Researcher: The target is a DUF2158 domain-containing protein from Burkholderiaceae: MTATTSQQEQQGDIVPHTTPYQTGDVFRLKSGGRPMTATWVGPVAFAPGIWLICEWFDASGKPQQGMFDAATLEPIVHA

The starting binder is this nanobody: DVQLQASGGGSVQAGGSLRLSCVASQNIYRLLAMGWYRQVPGSQRERVALIAAGDTNYAGSVEGRFTISRDNAKNSIYLQMNNLKPEDSAVYYCRAYDPESYWGQGTQVTVSS

Predicted structure:
């Protein structure tokens, strides 16, 4: 079985919770906020679960990055 | 709050090697992750290497030539840069995540052909 990946677009089916977290996917915090694009996904030290480094632009248009527990994020689905 | 001090930059001929060091003010094994970024004039900072949970990740342009490592006893991470090329010239920055992020000061690397 292969693979893996990711591929979202193929069809119109929205996969509820099994969609893997992949670089390039867009999320926001479940508590609210602006969209962020994932640029790294993996485990970290001293905490369980999947973590992401995401990038976004702040209110003044500057690029920002942060690290987030995947459990605090929800995907942004288009269509 | 984490303070980071990076060092080890310098000038070297193409094909040469340098080792960057970054010393943190807190125990690095309690941080979620650490990494190295670089910036050439006119561009944004780009991640070059990341170490998290003992795993490492590299930008494609440096894979196989650069190695990130950590030494918990010295509270440091390192970037060994081998087979350096002129396009590796940049200011290199150390970064830590907790999960807020913190930057060190830059150290210049210049590779001449």
């Amino acid at each position: 079985m292969t693979a893996t990946t990711s591929q979202q677009e193929q069809q119109g089916d929205i996969v509820p919770h099994t969609t893997p977290y992949q670089t390039g996917d867009v999320f926001r915090l479940k508590s609210g906020g602006r969209p962020m694009t994932a640029t790294w996904v993996g485990p970290v030290a001293f905490a369980p679960g999947i973590w992401l480094i995401c990038e976004w632009f702040d209110a003044s248009g500057k690029p920002q990055q942060g690290m987030f527990d995947a459990a605090t994020l929800e995907p942004i689905v288009h269509a | 709050d984490v303070q980071l001090q990076a060092s080890g930059g310098g000038s070297v001929q193409a094909g040469g090697s340098l080792r960057l060091s970054c010393v943190a003010s807190q125990n690095i094994y309690r941080l979620l992750a650490m990494g190295w970024y670089r910036q050439v004039p006119g561009s944004q900072r780009e991640r070059v290497a990341l170490i998290a949970a003992g795993d490492t990740n590299y930008a494609g342009s440096v894979e196989g030539r650069f190695t990130i490592s950590r030494d918990n006893a010295k509270n440091s991470i390192y970037l060994q840069m081998n087979n350096l090329k002129p396009e590796d010239s940049a200011v290199y920055y150390c970064r830590a995540y907790d999960p807020e992020s913190y930057w060190g000061q830059g150290t210049q690397v210049t590779v001449s052909s």

How does it sit on the target?

Modeller: It has no reliable placement. All structures and outcomes here are computed, with no experimental confirmation. Numbering runs sequentially along each chain, without an antibody scheme.

Researcher: Tell me whether the binder gains or loses predicted affinity with Tyr29 to Phe, Leu50 to Phe and Arg95 to Leu.

Modeller: It loses predicted affinity, so the start remains the running best. CDR1 sheds a hydroxyl, CDR2 gains a ring and CDR3 loses a charge, but their effects cannot be separated, and the pose stays uncertain.

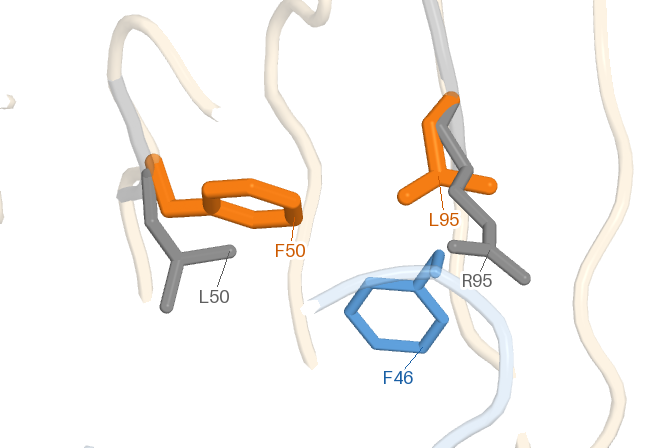
Leu50 to Phe and Arg95 to Leu near target Phe46, with the old binder overlaid on the new pose, old side chains gray, new ones orange and target residues blue. Each close-up shows one of several predicted models, with close polar atoms joined by dashes; the text goes by what most predictions agree on, which may be fewer bonds.

Researcher: Explain whether Ala52 to Val gains or loses modelled affinity against the running best.

Modeller: It loses modelled affinity. Valine adds branched bulk to CDR2, but neither version settles into a pose that could explain the loss.

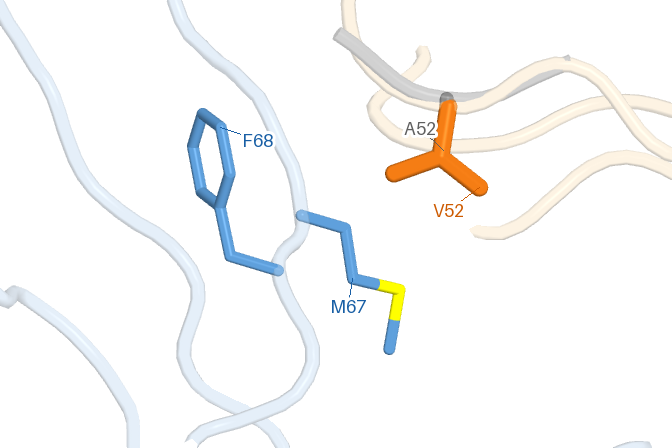
Ala52 to Val near target Met67 and Phe68, with the old binder overlaid on the new pose.

Researcher: Does Leu31 to Ile strengthen the binder's predicted hold?

Modeller: Yes, it strengthens predicted binding and is carried forward. A credible pose emerges, with this CDR1 isoleucine just grazing target Ala45 and Phe46. Such light contact explains little; branching nearer the backbone may help shape the loop.

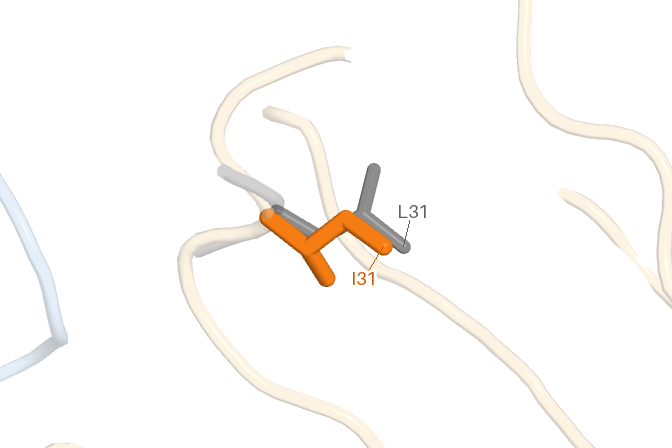
Leu31 to Ile, with no target residue close enough to draw.

Researcher: Is the Arg95 to Thr variant predicted to bind more strongly or weakly than the new running best?

Modeller: More weakly, by prediction. Arg95 in CDR3 hydrogen-bonds to Gln65 on a target strand. Threonine is probably too short to reach it, and the pose becomes uncertain.

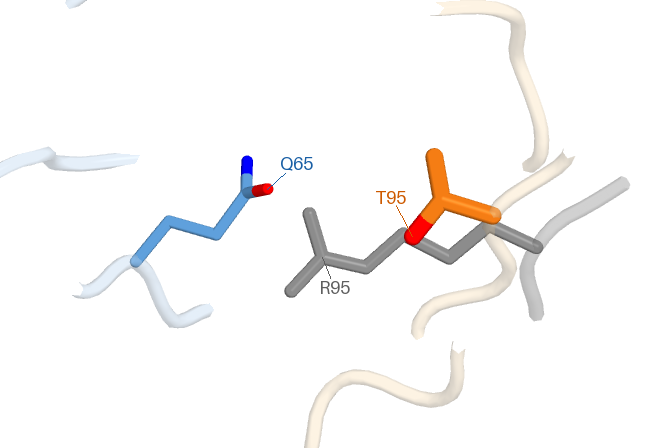
Arg95 to Thr beside target Gln65.

Researcher: What is your verdict on Arg95 to Trp: help, hindrance or neither?

Modeller: A hindrance to predicted binding. No dependable pose remains, suggesting that a large, rigid ring cannot replace arginine's flexible reach toward target Gln65.

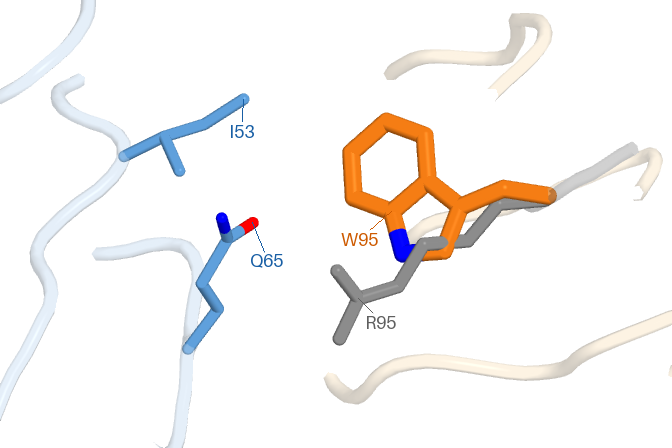
Arg95 to Trp, overlaid on the earlier pose near target Ile53 and Gln65.

Researcher: Explain what Pro99 to Gly does to modelled binding.

Modeller: It greatly impairs modelled binding. Pro99 in CDR3 only brushes target Trp51 and Met67, yet with glycine the binder has no clear placement. Proline restricts the backbone while glycine frees it, so loop shape may matter here.

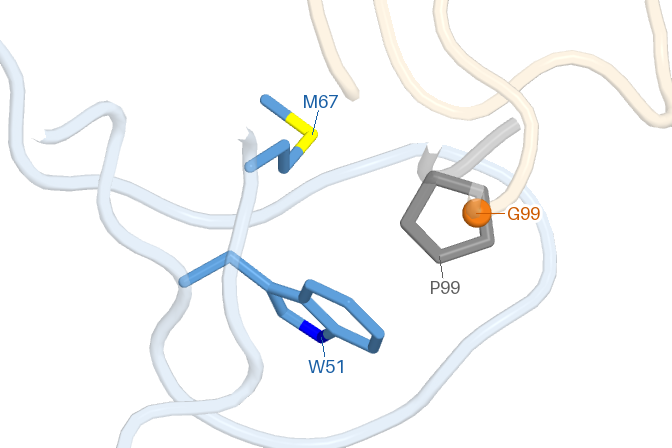
Pro99 to Gly, overlaid on the earlier pose near target Trp51 and Met67.

Researcher: Tell me whether Ala33 to Phe, Asn57 to Tyr and Pro99 to Phe together gain or lose computed affinity.

Modeller: They lose a great deal of computed affinity. Beforehand, Ala33 in CDR1 rests against target Met67, Asn57 in CDR2 meets target Trp40, and Pro99 skims target Trp51 and Met67. Afterward, the pose is unresolved. The added rings may crowd the interface, though no single change can be blamed.

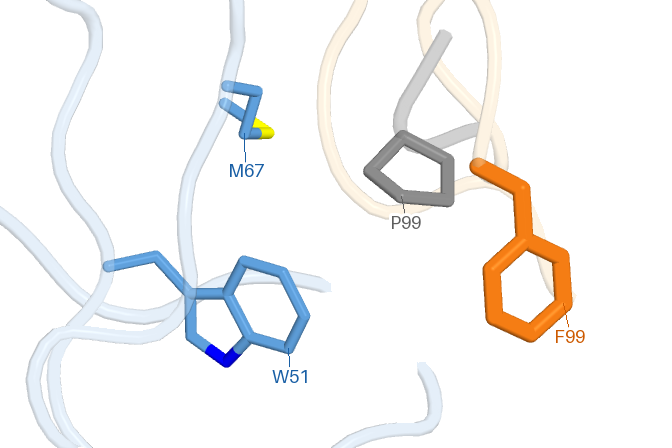
Pro99 to Phe, overlaid on the earlier pose near target Trp51 and Met67.

Researcher: Explain whether combining Leu32 to Pro, Tyr97 to Phe and Pro99 to Arg gains or loses predicted affinity against the running best.

Modeller: It loses predicted affinity, along with a reliable pose. Leu32 in CDR1 nestles against target Val44, Trp51 and Met67, and its backbone hydrogen-bonds to that of target Ala45. Tyr97 in CDR3 contacts target Ile53 and Met67 and hydrogen-bonds to Gln65. Proline lacks a backbone NH and phenylalanine a hydroxyl, so both bonds may suffer, but replacing binder Pro99 could also be responsible.

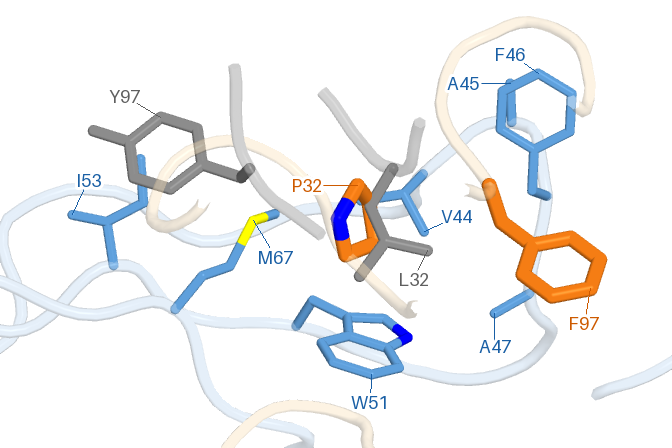
Leu32 to Pro and Tyr97 to Phe among target Val44, Ala45, Trp51, Ile53 and Met67.

Researcher: Does Arg95 to Phe strengthen the modelled hold?

Modeller: No, modelled binding gets weaker. Phenylalanine cannot supply arginine's hydrogen bond to target Gln65, and the placement becomes doubtful. As with threonine and tryptophan, the likely problem is losing a long, charged donor.

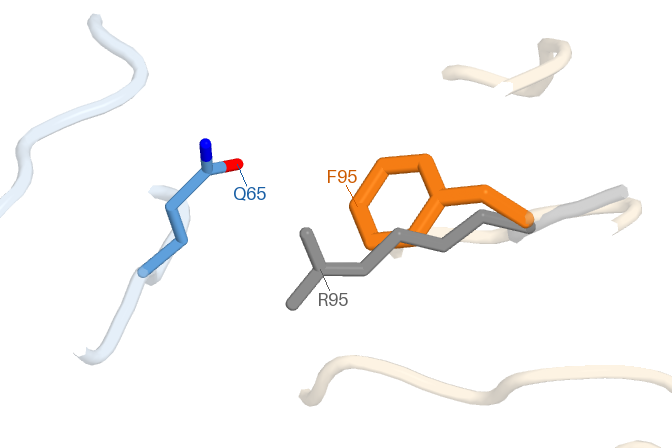
Arg95 to Phe, overlaid on the earlier pose beside target Gln65.

Researcher: With Leu32 to Tyr, Asn57 to Asp and Tyr97 to Trp, is the binder expected to be stronger or weaker than the running best?

Modeller: Far stronger, by prediction, and all three are carried forward. Binder Tyr32 keeps leucine's packing and backbone bond while also reaching target Ala47. Binder Asp57 still lies against target Trp40. Binder Trp97 retains target Ile53 and Met67, trading the hydrogen bond to Gln65 for packing against Gln65 and Gly66. Binder Ala33 loses its contact with target Met67. Broader aromatic surfaces plausibly cover this largely hydrophobic patch better, but the round isolates no one change.

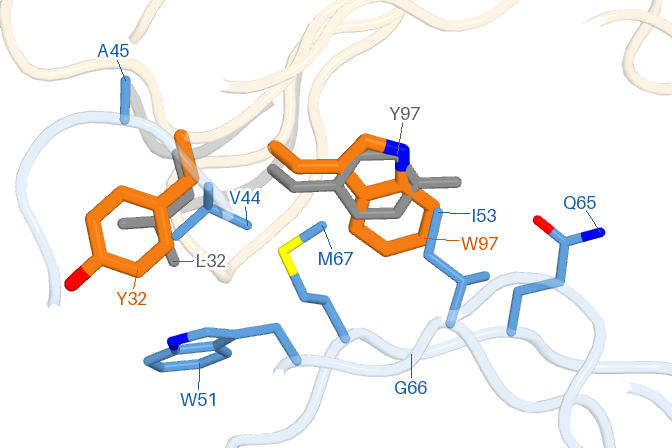
Leu32 to Tyr and Tyr97 to Trp among target Val44, Ala45, Trp51, Ile53, Gln65, Gly66 and Met67.

Researcher: Is Asp98 to Thr a help, a hindrance or neither?

Modeller: A help to predicted binding, so it joins the running best. Neither residue at this CDR3 position touches the target consistently, so contacts do not explain the gain.

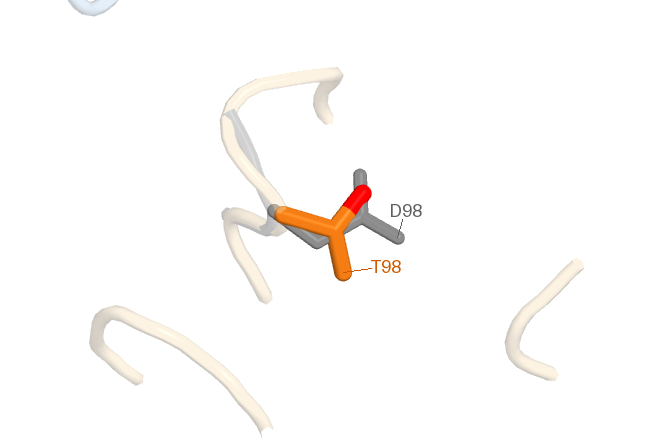
Asp98 to Thr, with no target residue close enough to draw.

Researcher: Explain what Ala53 to Ser does to computed binding.

Modeller: It leaves computed binding about unchanged, and alanine stays. Both residues sit in CDR2 against the target loop at Pro43 and Val44. The added hydroxyl seems to fit without finding a hydrogen-bond partner on the target.

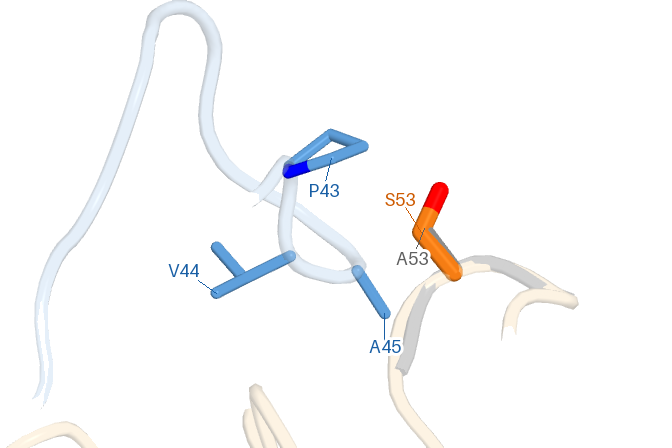
Ala53 to Ser beside target Pro43, Val44 and Ala45.

Researcher: Tell me whether Leu50 to Arg gains or loses predicted affinity.

Modeller: It loses predicted affinity heavily. Leu50 in CDR2 lies against target Trp40 and Ile53. Arginine keeps those contacts and adds hydrogen bonds to target Thr39, including its backbone, but the binder's framework Arg47 loses its own bond to that backbone. Displacing it and putting charge on a hydrophobic patch may cost more than the new bonds return.

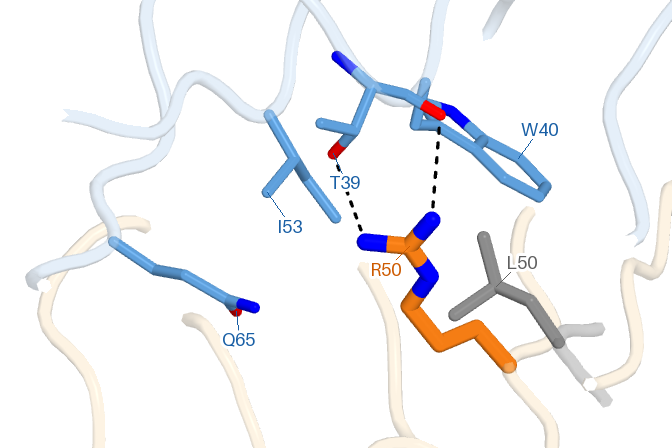
Leu50 to Arg among target Thr39, Trp40, Ile53 and Gln65.

Researcher: Explain whether Trp97 to Phe gains or loses modelled affinity against the running best.

Modeller: It loses modelled affinity. The smaller ring still meets target Ile53 and Met67 but no longer covers Gln65 and Gly66, suggesting that tryptophan's breadth matters along this strand.

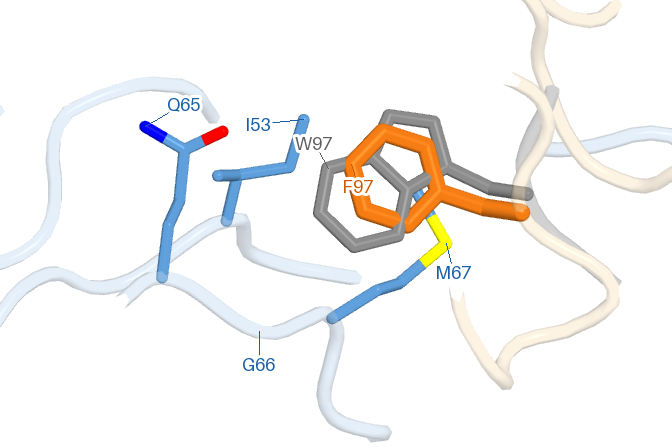
Trp97 to Phe near target Ile53, Gln65, Gly66 and Met67.

Researcher: Does Leu50 to Val strengthen the predicted hold?

Modeller: No, predicted binding gets far weaker, and no trustworthy pose remains. Valine is hydrophobic too, but probably too short to bridge target Trp40 and Ile53 as leucine does.

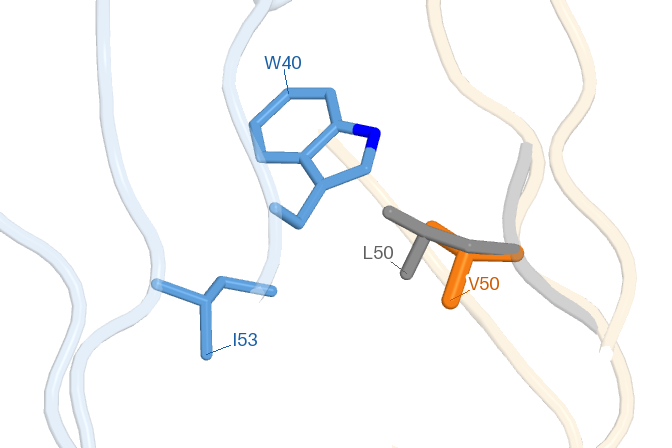
Leu50 to Val, overlaid on the earlier pose near target Trp40 and Ile53.

Researcher: Is the Pro99 to Ala variant computed to be stronger or weaker than the running best?

Modeller: Weaker, as computed. In the running best, Pro99 now rests against target Trp51 and Met67, whereas alanine makes no lasting contact. The proline ring likely provides both packing and loop restraint.

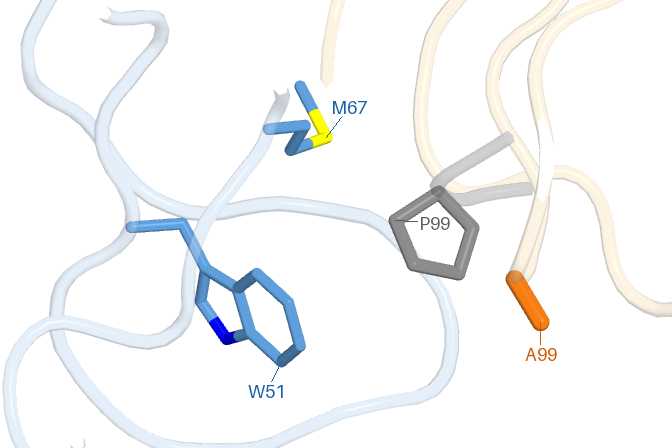
Pro99 to Ala near target Trp51 and Met67.

Researcher: Which design is best overall?

Modeller: The one carrying Leu31 to Ile, Leu32 to Tyr, Asn57 to Asp, Tyr97 to Trp and Asp98 to Thr. It is predicted to bind far better than the start, with moderate confidence in its interface.

Its sequence is: DVQLQASGGGSVQAGGSLRLSCVASQNIYRIYAMGWYRQVPGSQRERVALIAAGDTDYAGSVEGRFTISRDNAKNSIYLQMNNLKPEDSAVYYCRAWTPESYWGQGTQVTVSS

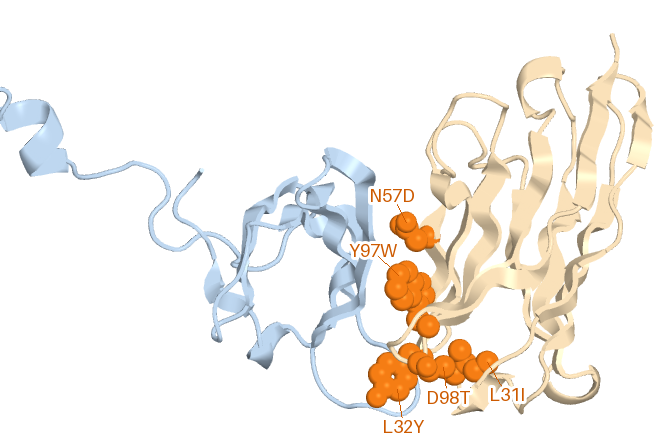
The final complex, with the target pale blue, the binder pale orange and side chains that differ from the start as orange spheres.

Researcher: What does this target want from a binder?

Modeller: The predictions favor broad hydrophobic coverage around target Trp51, Ile53 and Met67, supplied by the binder's aromatic Tyr32 and Trp97 and its rigid Pro99. They favor leucine's nonpolar reach at binder position 50, against target Trp40 and Ile53, and a long hydrogen-bond donor, Arg95, facing target Gln65. Binder Ile31 and Thr98 are preferred for reasons the contacts leave open, while position 53 accepts either small residue, alanine or serine.

Around that core, binder Tyr29 and Arg30 meet target Phe46, and binder Ala52 and Asp57 meet target Trp40. The framework joins in, with Tyr37 and Arg47 hydrogen-bonding to target Gln65 and Thr39 respectively.

The predictions argue against shortening or charging binder Leu50, shrinking Trp97, replacing Pro99, or swapping Arg95 for a short or aromatic side chain.